The target is a restriction endonuclease type IV Mrr domain-containing protein from Gammaproteobacteria.

Target sequence: MVLVEVKKTPAKTGLNTVEDFQEKVEAYRRLFPEKTILPAVLSLGGFTKEAKPFCDAQGIAIAEQIEHY

Starting nanobody binder, numbered sequentially: QVQLVESGGSLVQPGGSLRLSCAASGRGFGNYIIGWFRQAPGKEREFVAAILVRTGSTNYADSAKGRFTLSRDNTKNTVYLQMNSLKPDDTAVYYCAARFPSRLRTNPFLFPYWGQGTQVTVSS

All structures and binding outcomes described here are computed predictions, not measurements.

If R103E+F109L is applied to the starting binder, the first parent, predicted binding goes down. In the parent, Arg103 only grazes target Asn16, while Phe109 rests against target Glu23 and Glu26 and makes a backbone hydrogen bond to target Gln58. The candidate cannot be placed reliably on the target, and neither substitution can be blamed alone.

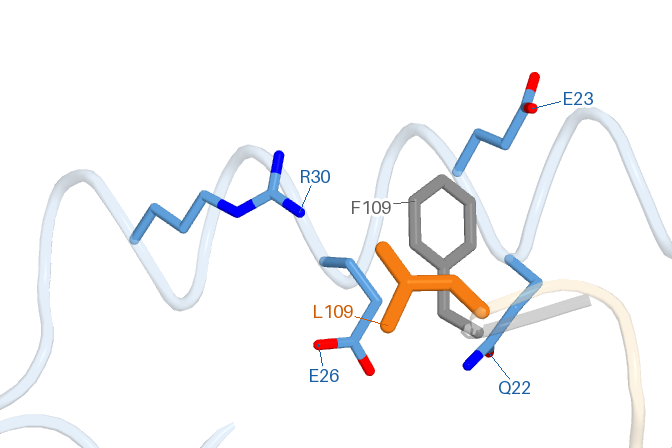
F109L is shown near target Gln22, Glu23, Glu26 and Arg30, with the old side chain gray, the new one orange and target residues blue. These views use one predicted model apiece and draw its polar contacts as dashes; the text goes by what most predictions agree on, which may be fewer bonds.

Modelled binding after F100H+F111L+Y113M moves sharply downward from the parent's. Binder Phe100 lies against target Glu50, binder Phe111 brushes target Gln58, and binder Tyr113 skims target Pro53 and Ala57. Replacing three aromatic residues together may unsettle their loop, CDR3, but the new contacts are unresolved.

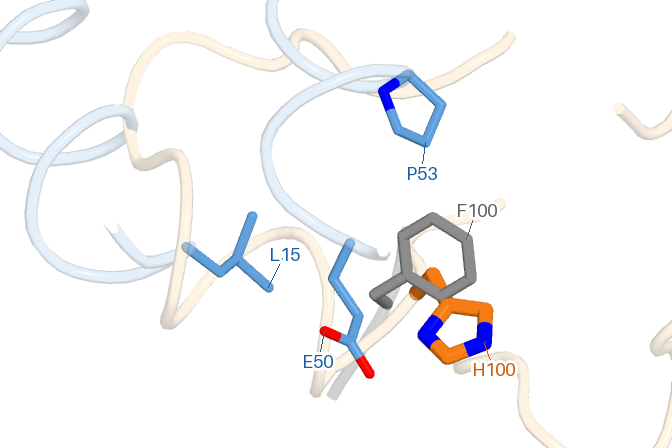
F100H is laid onto the parent's pose beside target Leu15, Glu50 and Pro53.

In predicted binding, V53W makes the candidate inferior to the parent. Binder Val53, in CDR2, has no lasting contact with the target, and the tryptophan version finds no dependable placement. The contacts do not explain the loss.

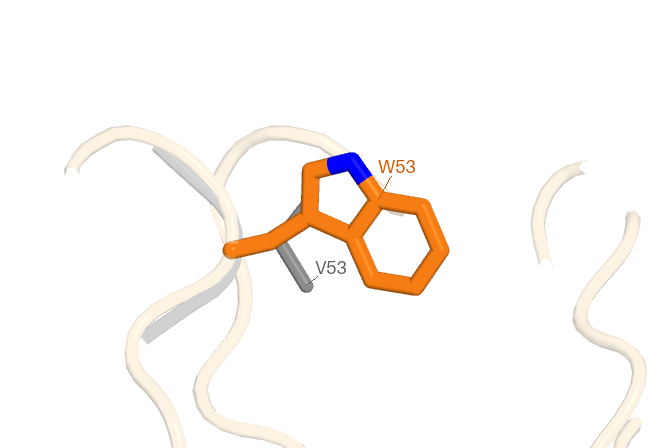
V53W is shown with no target residue near enough to draw.

With G30S+I33R+F100V, the binder is predicted to hold the target less tightly than the parent does. Its CDR1 residues Gly30 and Ile33 have no stable target contacts to lose. Valine may be too short to reach target Glu50 as Phe100 does, though the candidate's geometry is uncertain and any of the substitutions could contribute.

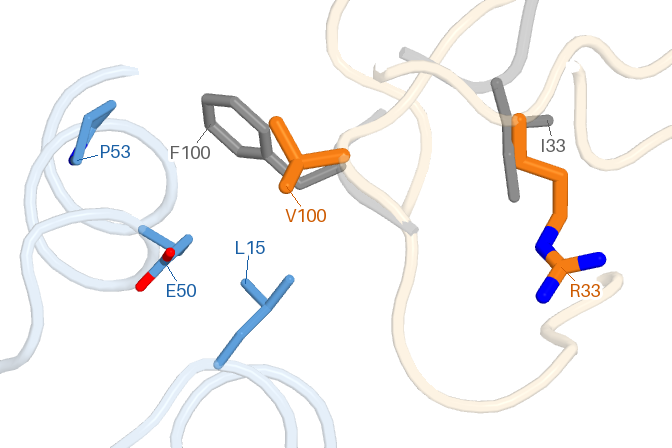
F100V and I33R appear with target Leu15, Glu50 and Pro53.

The computed consequence of V53W+T55D is weaker binding than the parent's. Neither CDR2 position engages the target consistently in the parent, and the candidate has no clear docking arrangement. Adding a nearby aspartate does not rescue the tryptophan.

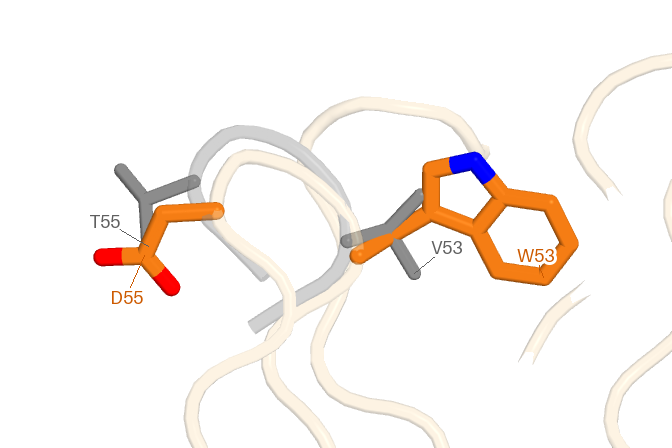
V53W and T55D are shown with no target residue within drawing range.

The I34M+F100V candidate is expected to bind less tightly than the parent. Binder Ile34, in CDR1, makes no regular target contact, and the new interface is undefined. Both candidates with Val100 give up the ring that meets target Glu50, which is suggestive, but neither isolates that change.

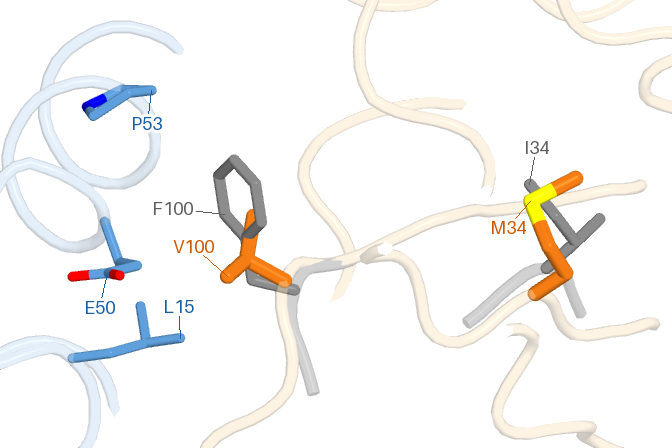
F100V and I34M appear with target Leu15, Glu50 and Pro53.

If G28T+R105K+F109I is applied, predicted binding goes up, and this candidate becomes the parent. Binder position 28, in CDR1, still has no steady partner. Lys105 preserves arginine's salt bridges to target Asp20 and Glu23. Ile109 keeps the contact with target Glu26 and the backbone bond to Gln58, while trading target Glu23 for Gln22.

Elsewhere, binder Arg103 gains a hydrogen bond to target Asn16 and binder Leu110 reaches target Glu23, although binder Phe100 leaves target Glu50. The loop may sit better overall, but the credit belongs to the substitutions as a set.

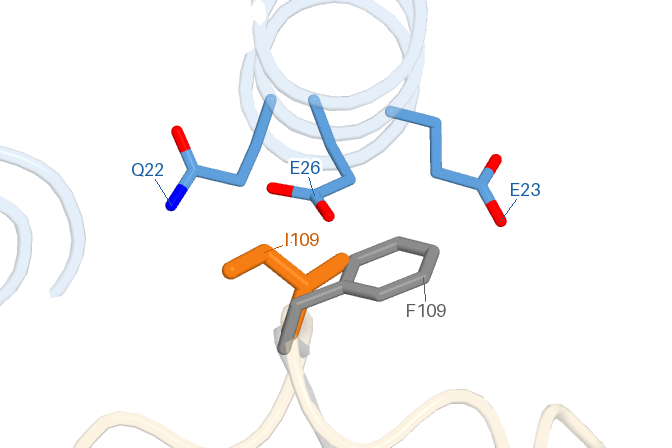
F109I is shown beside target Gln22, Glu23 and Glu26.

Modelled binding after N107R moves downward from the new parent's. Binder Asn107 only brushes target Glu23, whereas arginine forms salt bridges with both Glu23 and Glu26. However, it also approaches the positive charge of target Arg30, and binder Leu110 loses contact with target Gln22. Repulsion and disturbed packing plausibly outweigh the added bridges.

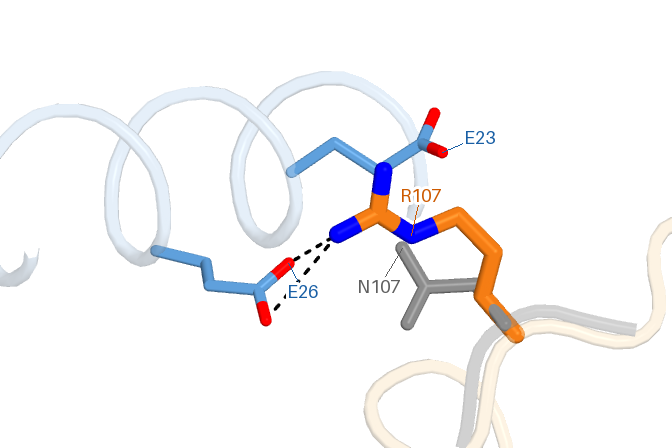
N107R is shown beside target Glu23 and Glu26.

In predicted binding, R103Y+K105Y+L110H makes the candidate far inferior to the parent. The parent's Arg103 hydrogen-bonds to target Asn16 and, together with Lys105, pairs with the target's acidic Glu19, Asp20 and Glu23. Its Leu110 nestles against target Glu19, Gln22 and Glu23. No trustworthy complex emerges, but removing two positive charges from opposite an acidic patch is a likely cost.

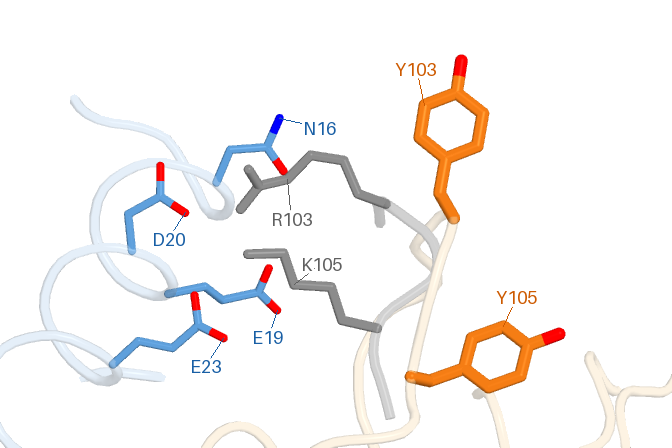
R103Y and K105Y are laid onto the parent's pose near target Asn16, Glu19, Asp20 and Glu23.

With I109F+P112L, the binder is predicted to hold the target less tightly. In the parent, Ile109 meets target Gln22 and Glu26, and Pro112 lies against target Phe54 and Gln58. Both replacements add bulk, but their contacts are uncertain and this pair alone cannot show which is responsible.

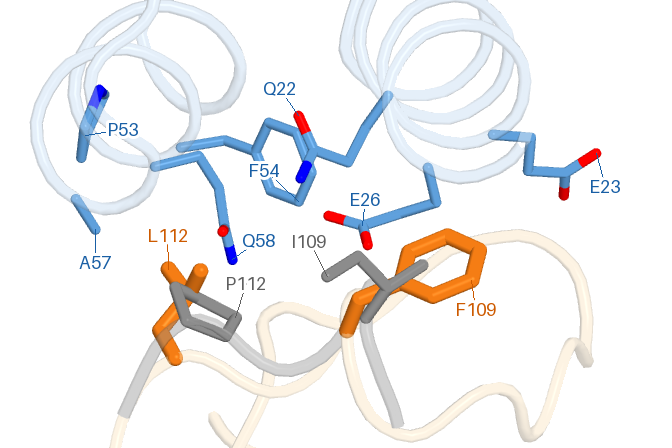
I109F and P112L appear with target Gln22, Glu23, Glu26, Pro53, Phe54, Ala57 and Gln58.

The computed consequence of F100W+P112S is weakened binding. This parent's Phe100 rests on target Pro53, and its Pro112 on target Phe54 and Gln58. Tryptophan might crowd the first site while serine offers the second less nonpolar surface, although there is no reliable structure to confirm either idea.

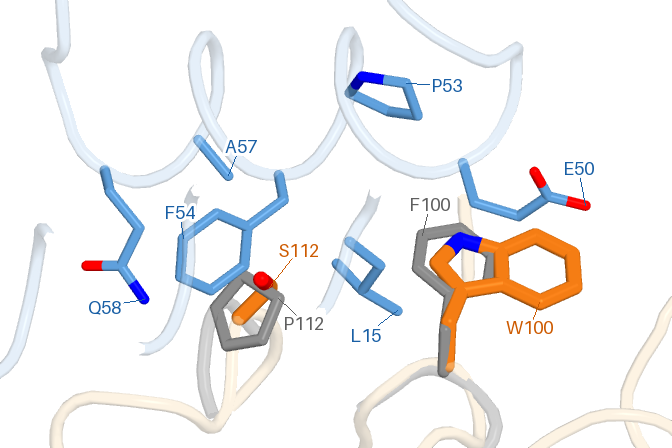
F100W and P112S appear with target Leu15, Glu50, Pro53, Phe54, Ala57 and Gln58.

The S102T+N107I+F111T candidate is expected to bind much less tightly than the parent. Binder Ser102 touches target Leu15 and hydrogen-bonds to target Glu19, while binder Asn107 and Phe111 merely graze target Glu23 and Gln58, respectively. All three replacements branch close to the backbone and might strain the loop, but their placement is unresolved.

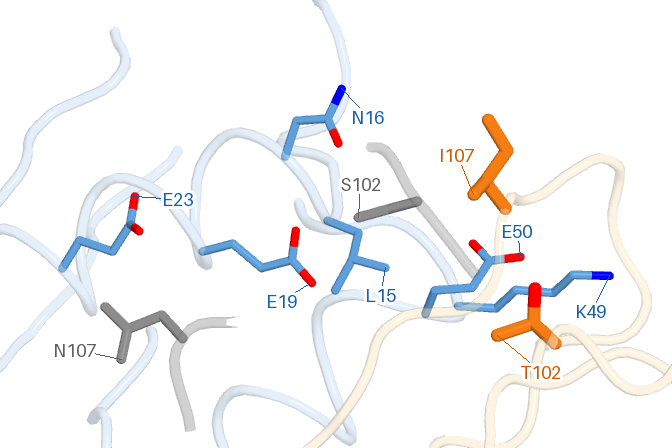
S102T and N107I are laid onto the parent's pose near target Leu15, Asn16, Glu19, Glu23, Lys49 and Glu50.

If G30S+R99K is applied, predicted binding goes up, and both substitutions are carried forward. Binder Ser30, like the glycine, has no persistent target contact, and Lys99 retains the salt bridge to target Glu19. Binder Phe100 regains target Glu50, while binder Arg103 exchanges its earlier hydrogen bonds with target Asn16 for one through its own backbone. These shifts do not clearly explain the gain.

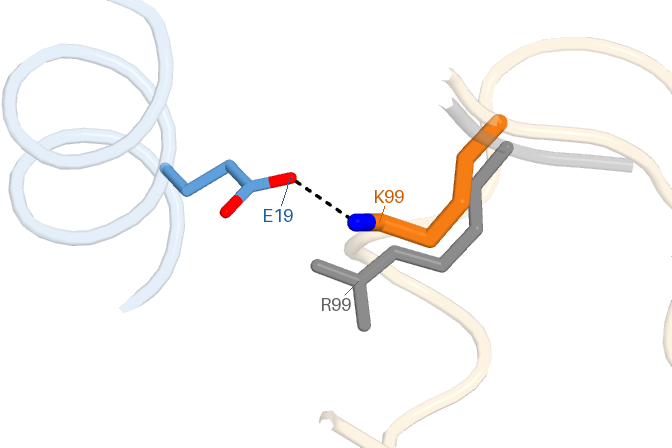
R99K is shown beside target Glu19.

Modelled binding after F100Q+P112L moves upward, making this candidate the parent. Where Phe100 lies against target Glu50 and Pro53, Gln100 touches target Leu15 and hydrogen-bonds to the Glu50 backbone. Leu112 keeps target Phe54 and Gln58 and adds Ala57. Binder Asn107 also engages target Glu23, and binder Leu110 reaches target Phe54. A polar partner for the backbone and fuller coverage of a nonpolar patch may both help.

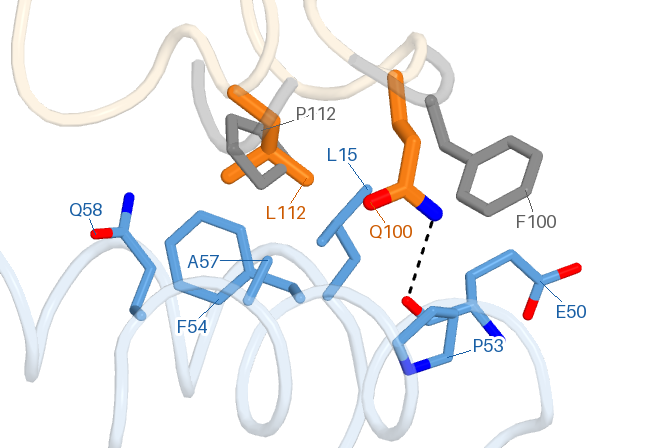
F100Q and P112L appear with target Leu15, Glu50, Pro53, Phe54, Ala57 and Gln58.

In predicted binding, I109F makes the candidate inferior to the parent. The ring keeps isoleucine's contacts and adds target Glu23, but binder Asn107 loses its packing there and its hydrogen bond to target Glu26. Binder Gln100 also shifts its packing from target Leu15 to Glu50. The larger side chain seems to displace a neighbor, which may also explain the earlier loss with I109F+P112L.

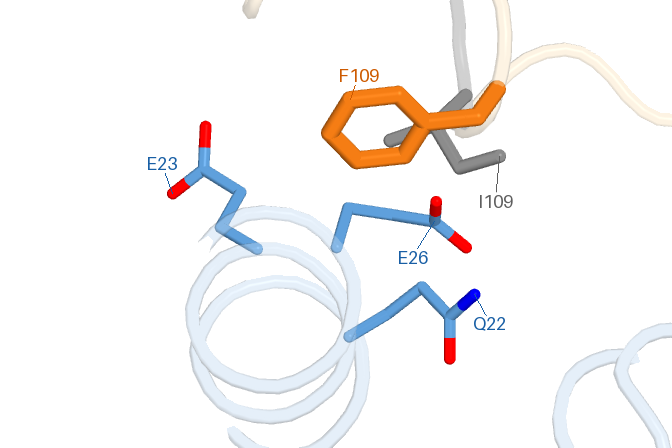
I109F is shown beside target Gln22, Glu23 and Glu26.

With S102K+L112W, the binder is predicted to hold the target far less tightly. The parent's small Ser102 fits beside target Leu15 and Glu19, and its Leu112 covers target Phe54, Ala57 and Gln58. Either larger replacement could overfill its site, but the candidate settles into no convincing position.

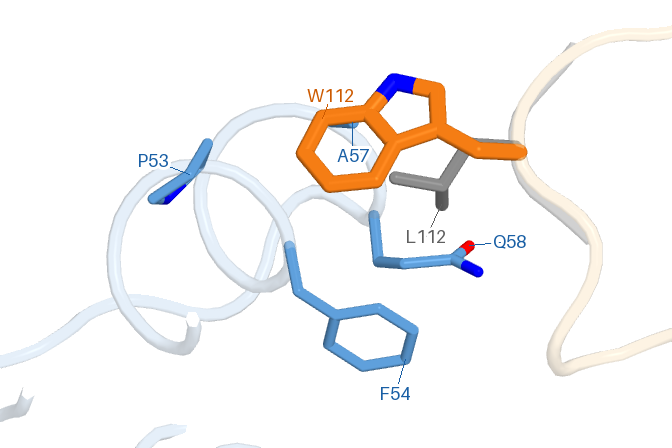
L112W is laid onto the parent's pose near target Pro53, Phe54, Ala57 and Gln58.

The computed consequence of P101G is strengthened binding, and the substitution is kept. Proline and glycine alike only skim target Leu15, so the effect is probably indirect. Binder Arg103 gains hydrogen bonds to the side chain and backbone of target Asn16, plus a salt bridge to target Glu19. Binder Gln100 and Ser102 leave target Leu15, and Ser102 releases target Glu19. Glycine's flexible backbone may permit this exchange.

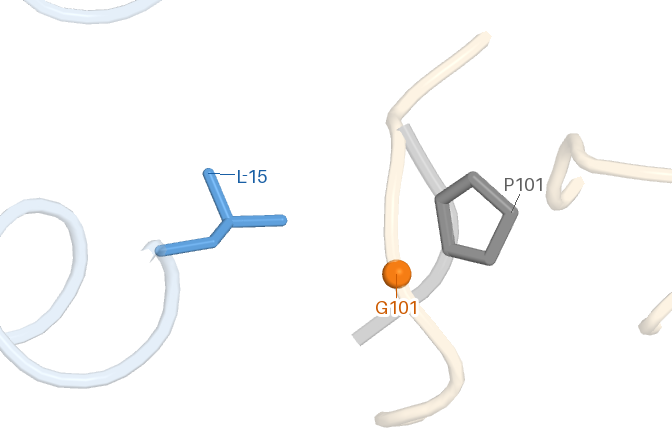
P101G is shown beside target Leu15.

The L110R candidate is expected to bind far less tightly than the parent. Binder Leu110 sits against target Glu19, Glu23 and Phe54. Arginine forms salt bridges to target Glu19, Asp20 and Glu23 but abandons Phe54. Meanwhile, binder Lys105, Asn107 and Gln100 lose their bonds to target Glu23, Glu26 and Glu50, respectively. The new charge apparently competes for acids that already have partners while sacrificing hydrophobic contact.

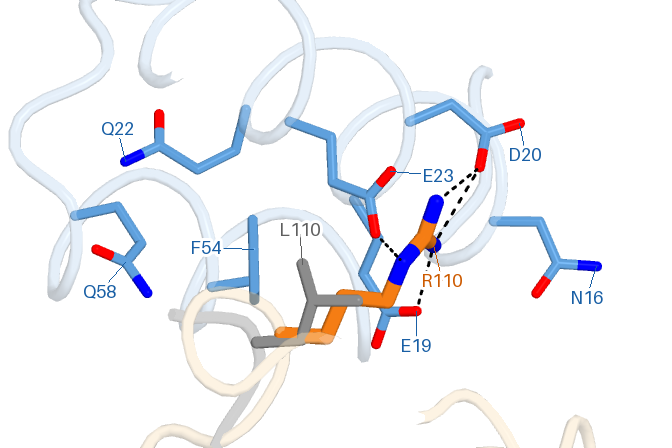
L110R appears with target Asn16, Glu19, Asp20, Gln22, Glu23, Phe54 and Gln58.

The best design overall carries G28T+G30S+R99K+F100Q+P101G+R105K+F109I+P112L. Its predicted binding is far better than the starting binder's, and its interface is modelled with moderate confidence.

Final sequence: QVQLVESGGSLVQPGGSLRLSCAASGRTFSNYIIGWFRQAPGKEREFVAAILVRTGSTNYADSAKGRFTLSRDNTKNTVYLQMNSLKPDDTAVYYCAAKQGSRLKTNPILFLYWGQGTQVTVSS

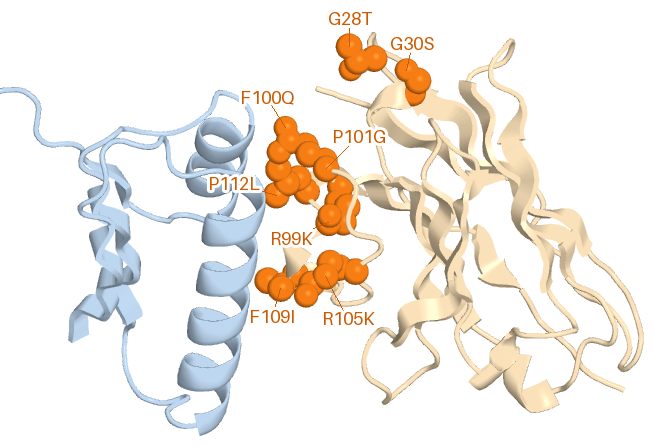
The whole final complex shows the target in pale blue, the binder in pale orange and the side chains that differ from the start as orange spheres.

The predictions favor a binder that meets this target's helices mainly through CDR3. Positive side chains at binder positions 99, 103 and 105 (lysine, arginine and lysine) complement target Glu19, Asp20 and Glu23, while framework Glu44 pairs with target Arg30. Neutral amides supply hydrogen bonds, from binder Gln100 to the backbone of target Glu50 and from binder Asn107 to target Glu23 and Glu26. Medium-sized aliphatic residues provide packing, with binder Ile109 against target Gln22 and Glu26, and binder Leu110 and Leu112 around target Phe54. Glycine is preferred to proline at binder position 101.

On the binder, the predictions disfavor phenylalanine at 109, tryptophan at 53, and arginine at 107 or especially 110. Combinations that remove the charges at 103 and 105 or enlarge Ser102 also fare poorly. Even on this acidic surface, added salt bridges are not favored when they cost the neighboring residues their contacts.